# Reshaping a nanobody against a bacterial cupin

The target is a bacterial cupin, a member of a family known for its small beta-barrel fold.

Target sequence: MGEIQLPPIVNLKDIEFTLQQQGEHYEAQSAKLGKRLGSRKLGSQLVIVPPGKKAWPYHAHFVNEEMFFILAGQGMIRMHDKEYLLSSGDLISIPPGPEYAHQIVNASQDEDLTYLAISTMEEPDIILYPDYNRISVIAGTPPGGESEGRTLHFTTSLDNHQEDWQGDE

Starting nanobody: QVQLVESGGGLVQAGGSLRLSCVVSGSTSGINMMGWYRQAPGKQRELVAAINGETSTSYVDSVKGRFTISKDNAKKTVYLQMNSLKPEDTADYFCNLKDILDAKRNVWGQGTQVTVSS

Predicted complex (target, then binder):
């Protein structure tokens, strides 16, 4: 009798969620699915956002592309200077680039928002946080990837701009 | 129609233990996540522990290693074993059932008070 090989198939009823929280405004239960499914070039994550919360800040990726599929609930996505209502069945595409900053928010009073996030898994990447005027550079592993193998994770204010070779003056 | 009844709360000294129970009645078809939440006076309700499927569990960092969520399908009961209790764990504790694919199927119990004295 041989070892039972797990298929690259998972049902949402059987996945393990991790709780993430920061302050009063950021809360989600999320599950990274790529390792379980054996994905190589795509990352995937199931996200459950309780009423009035958001999972991540308004941000853009310079290199990686994202897609979101709204599975349940209602919410809002902020993109550029616009807000778009979201409902179950909506598919959202976010190309790479600083002009594609976005944030999904559960503005509901009493319902969870559940969505699937899929992304490319490229490194290095640059992440812009326009609301905070901050930028992150990540290398060695992609954003959201393992800390083992990470060769750079540096976050700073864009107000700290320096000229090339400025430290020699 | 699904109903939840919590029990097992009470007053306990710091370092002590309590086991909360949540008895589920009614049809649970389509329900695929259960959890315990807590709310201290003047604070927002926060997730403490969740169980999805048979064995998939998650915990907020402040209770990891001290609390264990489990279920007994035969008794239609979800438990929260709370060990090494701290005064900071004082709150009303609520049981929750939800279908993560149907946001309108989100059911709460009436809660049970846990008070941890120093």
């Amino acid at each position: 009798m041989g070892e039972i090989q797990l298929p690259p198939i998972v049902n949402l009823k059987d996945i393990e969620f991790t709780l993430q929280q920061q302050g009063e405004h950021y809360e989600a239960q999320s599950a990274k699915l790529g390792k379980r499914l054996g994905s190589r070039k795509l990352g995937s994550q199931l996200v459950i956002v309780p009423p009035g919360k958001k999972a991540w800040p308004y941000h853009a990726h310079f290199v990686n592309e994202e897609m979101f599929f709204i599975l349940a609930g209602q919410g809002m996505i902020r993109m550029h200077d616009k807000e778009y209502l979201l409902s179950s069945g909506d598919l959202i595409s976010i190309p790479p680039g600083p002009e594609y900053a976005h944030q999904i928010v559960n503005a509901s009073q009493d319902e969870d928002l559940t969505y699937l996030a899929i992304s490319t898994m490229e490194e290095p990447d640059i992440i812009l946080y326009p609301d905070y005027n901050r930028i992150s550079v990540i290398a060695g592993t992609p954003p959201g990837g393992e800390s083992e193998g990470r060769t750079l994770h540096f976050t700073t204010s864009l107000d700290n701009h320096q000229e090339d070779w400025q430290g020699d003056e | 129609q699904v109903q939840l009844v919590e029990s097992g709360g009470g007053l306990v000294q710091a370092g002590g233990s309590l086991r909360l129970s949540c008895v589920v009645s009614g049809s649970t078809s389509g329900i695929n996540m259960m959890g315990w939440y807590r709310q201290a006076p003047g604070k927002q309700r926060e997730l403490v522990a969740a169980i999805n499927g048979e064995t998939s569990t998650s915990y907020v960092d402040s209770v990891k290693g001290r609390f264990t969520i489990s279920k007994d399908n035969a008794k239609k009961t979800v438990y929260l074993q709370m060990n090494s209790l701290k005064p900071e764990d004082t709150a009303d504790y609520f049981c929750n059932l939800k279908d993560i694919l149907d946001a309108k199927r989100n059911v709460w119990g009436q809660g049970t008070q846990v008070t941890v004295s120093s």

The site combines strand residues, including Leu19, Gln29, Ile48, Leu71 and Thr114, with loops around Leu12 to Phe17 and Asp110 to Asp112. Numbering runs sequentially along each chain, without an antibody scheme. All structures here are computed, so every effect on binding is a prediction and not a measurement.

Each variant is built on the running best and compared with it. Substitutions are always in the binder, whose three recognition loops are CDR1, CDR2 and CDR3.

1. The starting nanobody has no reliable modelled position on the target, so its Tyr59 (CDR2) and Asp102 (CDR3) have no known partners. Does Y59M/D102N favour binding or disfavour it? The prediction favours it, and this becomes the running best. Asn102 grazes target Ala72, while Met59 finds no consistent partner. These sparse contacts do not explain the gain.

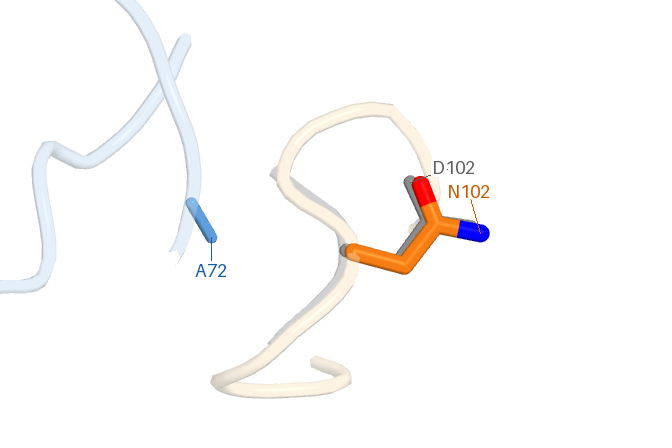
D102N beside target Ala72, with the old side chain in gray, the new one in orange and target residues in blue. The close-ups each come from a single predicted structure, whose polar contacts are dashed; the text counts only contacts that most of the models share.

2. Met33 in CDR1 rests against target Phe17 and Gln29. Say we engineer M33L into the binder: gain, loss, or no real change? A predicted loss, with no dependable binding position left. Leucine is also hydrophobic, but it is branched and shorter, so methionine's flexible reach may matter here.

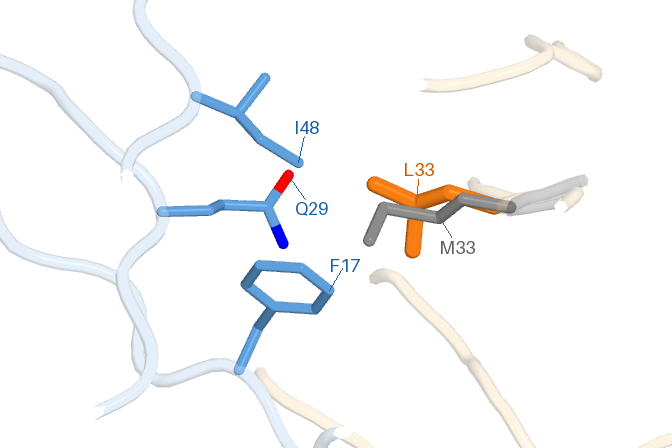
M33L with target Phe17, Gln29 and Ile48.

3. In CDR2, Asn52 hydrogen-bonds to the target backbone at Leu12 and Ile15 and touches Phe17, while Ser58 hydrogen-bonds to target Gln29. Is N52A/S58G expected to keep, gain or lose binding? It is likely to lose a great deal, and its placement becomes uncertain. Both substitutions remove hydrogen-bonding side chains, and either could be responsible.

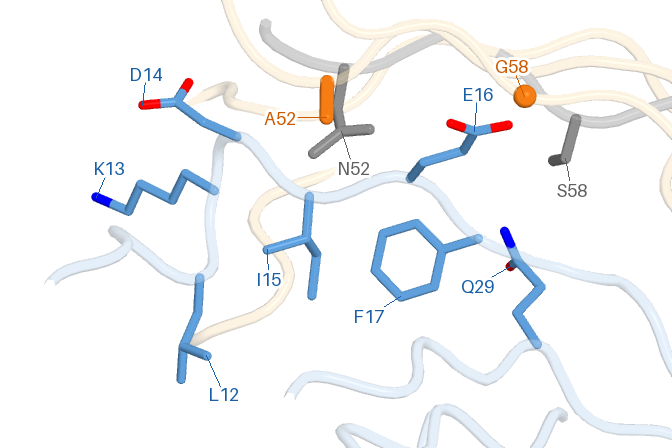
N52A/S58G with target Leu12 through Phe17 and Gln29.

4. In CDR3, Lys98 forms a salt bridge with target Asp112, and Asn106 brushes target Asp110. Is the binder improved by K98V/N106Y? It appears not: predicted binding worsens sharply, and no convincing complex emerges. Valine cannot pair with an acid, which is a plausible cause, though the bulky tyrosine may contribute.

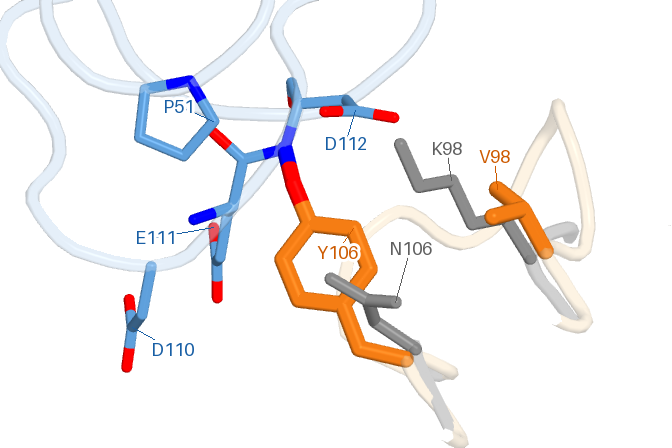
K98V/N106Y with target Pro51, Asp110, Glu111 and Asp112.

5. Binder Asn52 still holds the target backbone beside Phe17, while Arg105 in CDR3 has no regular partner. Does N52I/R105N make a better or a worse binder? A far better one in the prediction, and the new running best. Ile52 lies against target Phe17 and Gln29, while Asn105 stays unengaged. Binder Glu54 and Ser56 gain hydrogen bonds to the target backbone at Lys13 and Phe17, and Asn32 meets target Leu12, although Ile31 and Met33 give up contacts. A hydrophobic side chain beside Phe17 may let CDR2 settle more snugly, but the two substitutions are not tested separately.

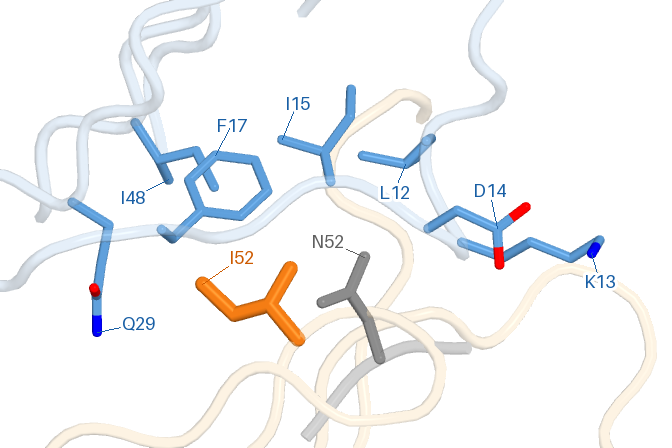
N52I among target residues including Leu12, Phe17, Gln29 and Ile48.

6. Binder Ser56 touches target Glu16 and hydrogen-bonds to the Phe17 backbone, while Lys104 in CDR3 forms a salt bridge with target Glu111. Would swapping the running best for S56G/K104R improve our hit? No, it is a predicted setback. Gly56 only skims target Ile15 and Glu16, and Arg104 hardly reaches Glu111. Two polar links disappear, and keeping the positive charge is not enough to preserve the bridge.

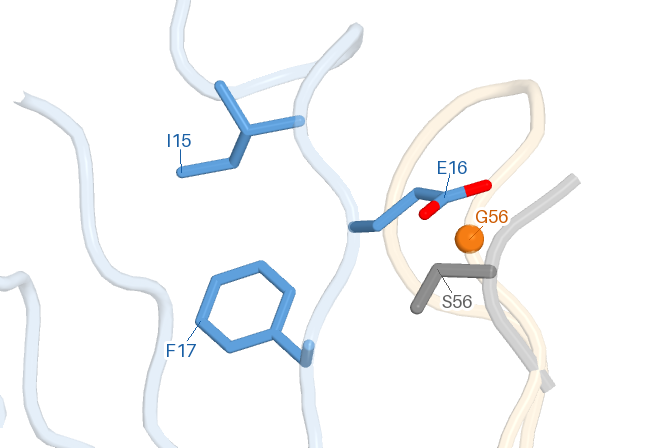
S56G with target Ile15, Glu16 and Phe17.

7. Binder Ser58 hydrogen-bonds to target Gln29, and Asn102 sits lightly against target Ala72. Does S58D/N102S favour binding or disfavour it? The prediction strongly disfavours it. Asp58 trades Gln29 for contact with target Leu19 and a hydrogen bond to its backbone, while Ser102 remains marginal. Binder Lys104 also loses contact with target Glu111. The new bond may be poor compensation, although the change at 102 cannot be excluded.

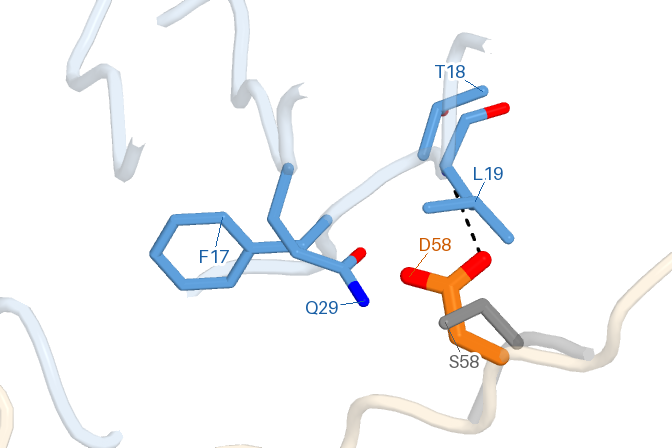
S58D with target Phe17, Thr18, Leu19 and Gln29.

8. Leu101 in CDR3 nestles against target Leu12 and Leu71. Say we introduce L101P: gain, loss, or no real change? A large predicted loss. Proline keeps both partners and adds target Thr114, but neighbouring binder Ile100 loses its backbone hydrogen bond to Thr114, and Ala103 leaves target Glu111. Proline's rigid ring probably bends the loop away from a useful shape.

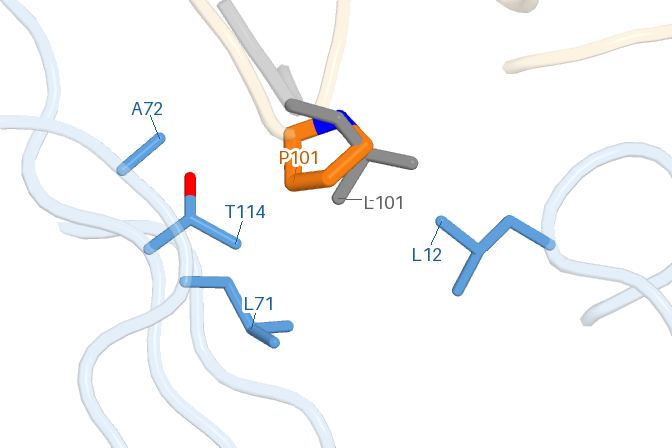
L101P with target Leu12, Leu71, Ala72 and Thr114.

9. Binder Ser56 bonds to the target's Phe17 backbone, and Ala103 in CDR3 touches target Glu111. Should we expect S56G/A103R to keep, gain or lose binding? It is likely to lose heavily. Arg103 makes a salt bridge with Glu111, but binder Lys104 loses contact there, and Gly56 lacks serine's hydrogen bond. The arginine may simply replace one charge pair with another while CDR2 loosens.

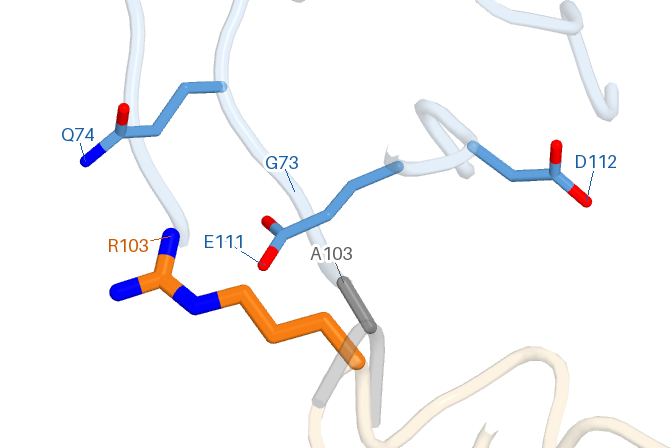
A103R with target Gly73, Gln74, Glu111 and Asp112.

10. Ala50 in CDR2 only just reaches target Gln29. Is the binder improved by A50L? It appears so in the prediction, and this becomes the running best. Leu50 makes fuller contact with Gln29, probably filling space that alanine leaves empty. Binder Ile31 regains target Leu12 and Lys13, and Met33 meets Ile48, while binder Asn32 and Ile100 let go of target Leu12.

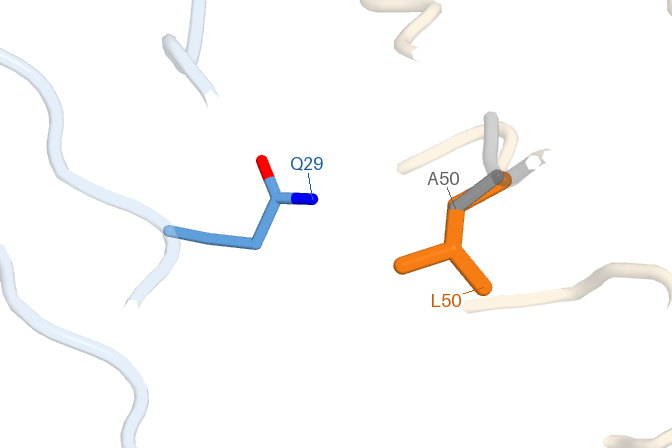
A50L beside target Gln29.

11. Ile31 in CDR1 now leans on target Leu12 and Lys13, and binder Lys104 pairs with target Glu111. Does I31F/K104R give a better or a worse binder? A worse one, as modelled. Neither new side chain holds a lasting contact, and the links from binder Met33 to target Ile48 and binder Thr55 to target Glu16 vanish. Arginine again fails to reproduce lysine's bridge, and phenylalanine may be the wrong shape for its spot.

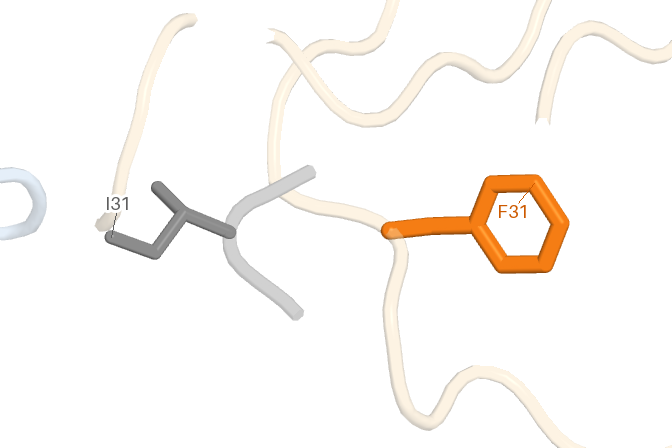
I31F, with the old binder overlaid on the new pose and no target residue close enough to draw.

12. Binder Met33 contacts target Ile48, and Ala103 contacts target Glu111. Would switching to M33E/A103V improve our hit? No, the predicted setback is large, and the binder has no trustworthy placement. A charge beside hydrophobic Ile48 is probably costly, and valine might also crowd CDR3.

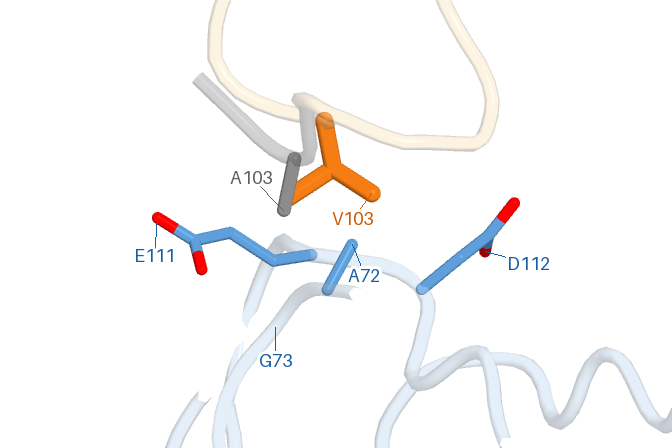
A103V with target Ala72, Gly73, Glu111 and Asp112.

13. In the running best, Asn106 hydrogen-bonds to the backbone of target Asp110. Does N106D favour binding or disfavour it? The prediction disfavours it by a wide margin. Asp106 keeps only a glancing contact. Despite its similar size, aspartate lacks asparagine's hydrogen-bond donor and brings negative charge to an acidic loop, which likely explains the drop.

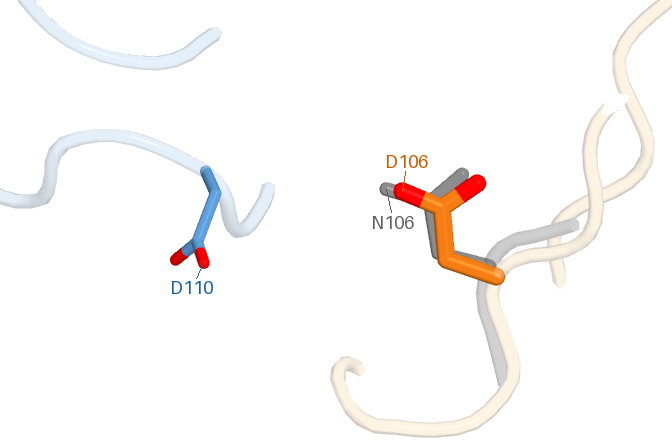
N106D beside target Asp110.

14. Binder Met33 and Ile100 both touch target Ile48, and the Ile100 backbone hydrogen-bonds to target Thr114. Say we make M33T/I100F: gain, loss, or no real change? A steep predicted loss, leaving the complex poorly defined. Threonine may be too short and phenylalanine too bulky around Ile48, but their effects cannot be separated.

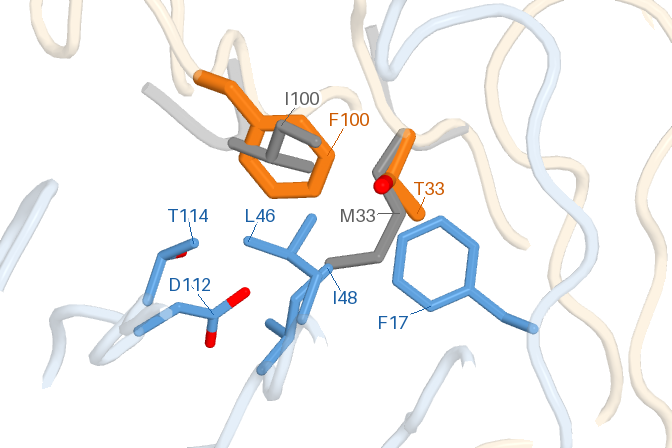
M33T/I100F overlaid on the earlier design's pose, with target Phe17, Leu46, Ile48, Asp112 and Thr114.

15. In CDR2, Gly53 grazes target Lys13, while Ser56 contacts target Glu16 and the Phe17 backbone. Is G53S/S56D expected to keep, gain or lose binding? It is likely to lose much of it, and no clear docking position survives. Aspartate may be repelled by Glu16, and the loop may need glycine's flexibility at 53.

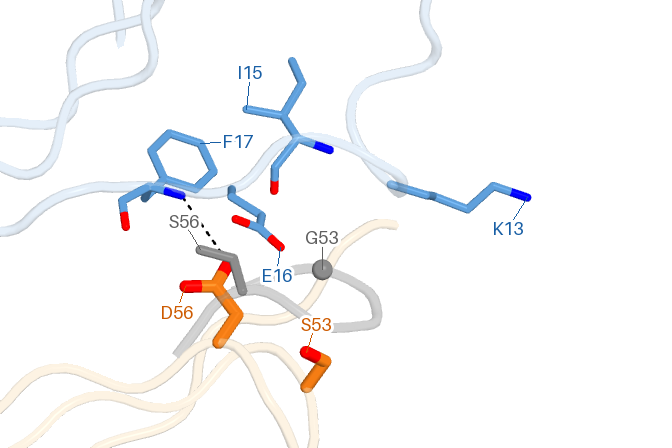
G53S/S56D with target Lys13, Ile15, Glu16 and Phe17.

16. Binder Lys98 retains its salt bridge with target Asp112. Is the binder improved by K98D? It appears not: predicted binding falls sharply, and the nanobody cannot be placed reliably. Reversing the charge probably turns attraction into repulsion, which fits the earlier loss when valine occupied this position.

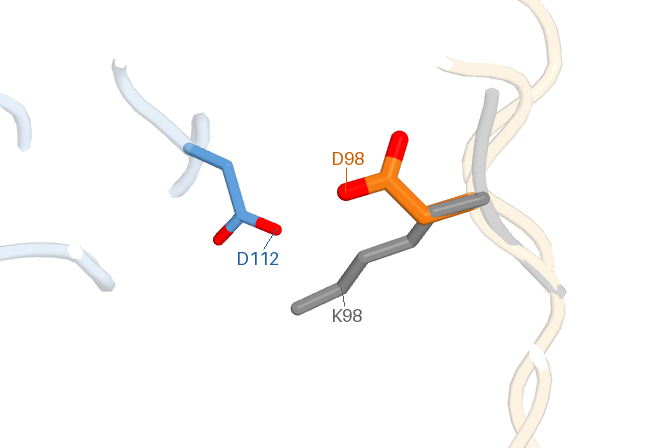
K98D overlaid on the earlier design's pose, beside target Asp112.

17. Binder Ile31 sits against target Leu12 and Lys13, and Ile52 against target Phe17 and Gln29. Does I31Q/I52L produce a better or a worse binder? A much worse one in the prediction, with no credible bound arrangement. Glutamine makes a hydrophobic contact more polar, and leucine branches differently from isoleucine. Either could spoil the fit.

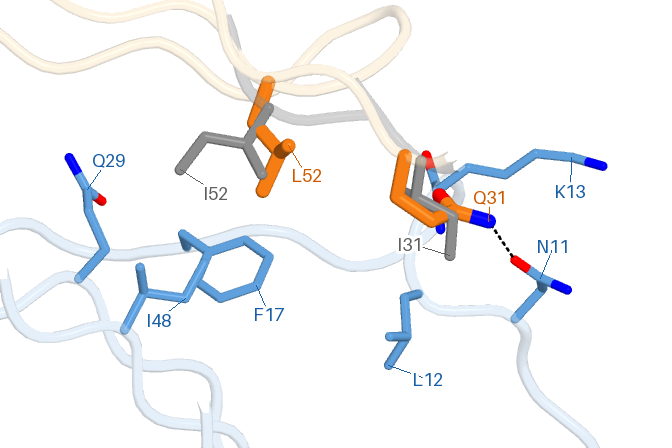
I31Q/I52L among target residues including Leu12, Lys13, Phe17 and Gln29.

The overall best is variant 10, which carries A50L/N52I/Y59M/D102N/R105N. It is predicted to bind far better than the start, though its modelled interface is only moderately certain.

Final nanobody: QVQLVESGGGLVQAGGSLRLSCVVSGSTSGINMMGWYRQAPGKQRELVALIIGETSTSMVDSVKGRFTISKDNAKKTVYLQMNSLKPEDTADYFCNLKDILNAKNNVWGQGTQVTVSS

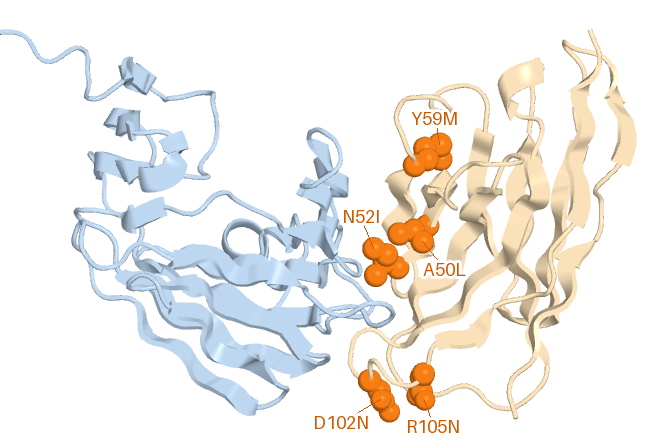
The final complex, with the target in pale blue, the binder in pale orange and side chains that differ from the start as orange spheres.

What does this target want from a binder? The predictions favour well-fitted nonpolar side chains: Leu50 against target Gln29, Ile52 against Phe17 and Gln29, Met33 and Ile100 against Ile48, and Ile31 and Leu101 on the patch around Leu12. The binder's framework Leu47 adds contact with target Leu19.

Along CDR2, they favour small polar side chains, with Thr55, Ser56 and Ser58 bonding to target Glu16, the Phe17 backbone and Gln29, helped by a backbone bond from binder Glu54 to target Lys13. Facing the target's acidic loop, they favour lysines at 98 and 104 for Asp112 and Glu111, and neutral Asn106 for the Asp110 backbone.

The clearest things to avoid are negative charge at binder positions 98 and 106, proline at 101 and leucine at 33. Glycine at 56 and arginine at 104 also look unfavourable, although both are seen only in paired substitutions. In these models, a new contact is often a poor trade when it disturbs an existing hydrogen bond or salt bridge.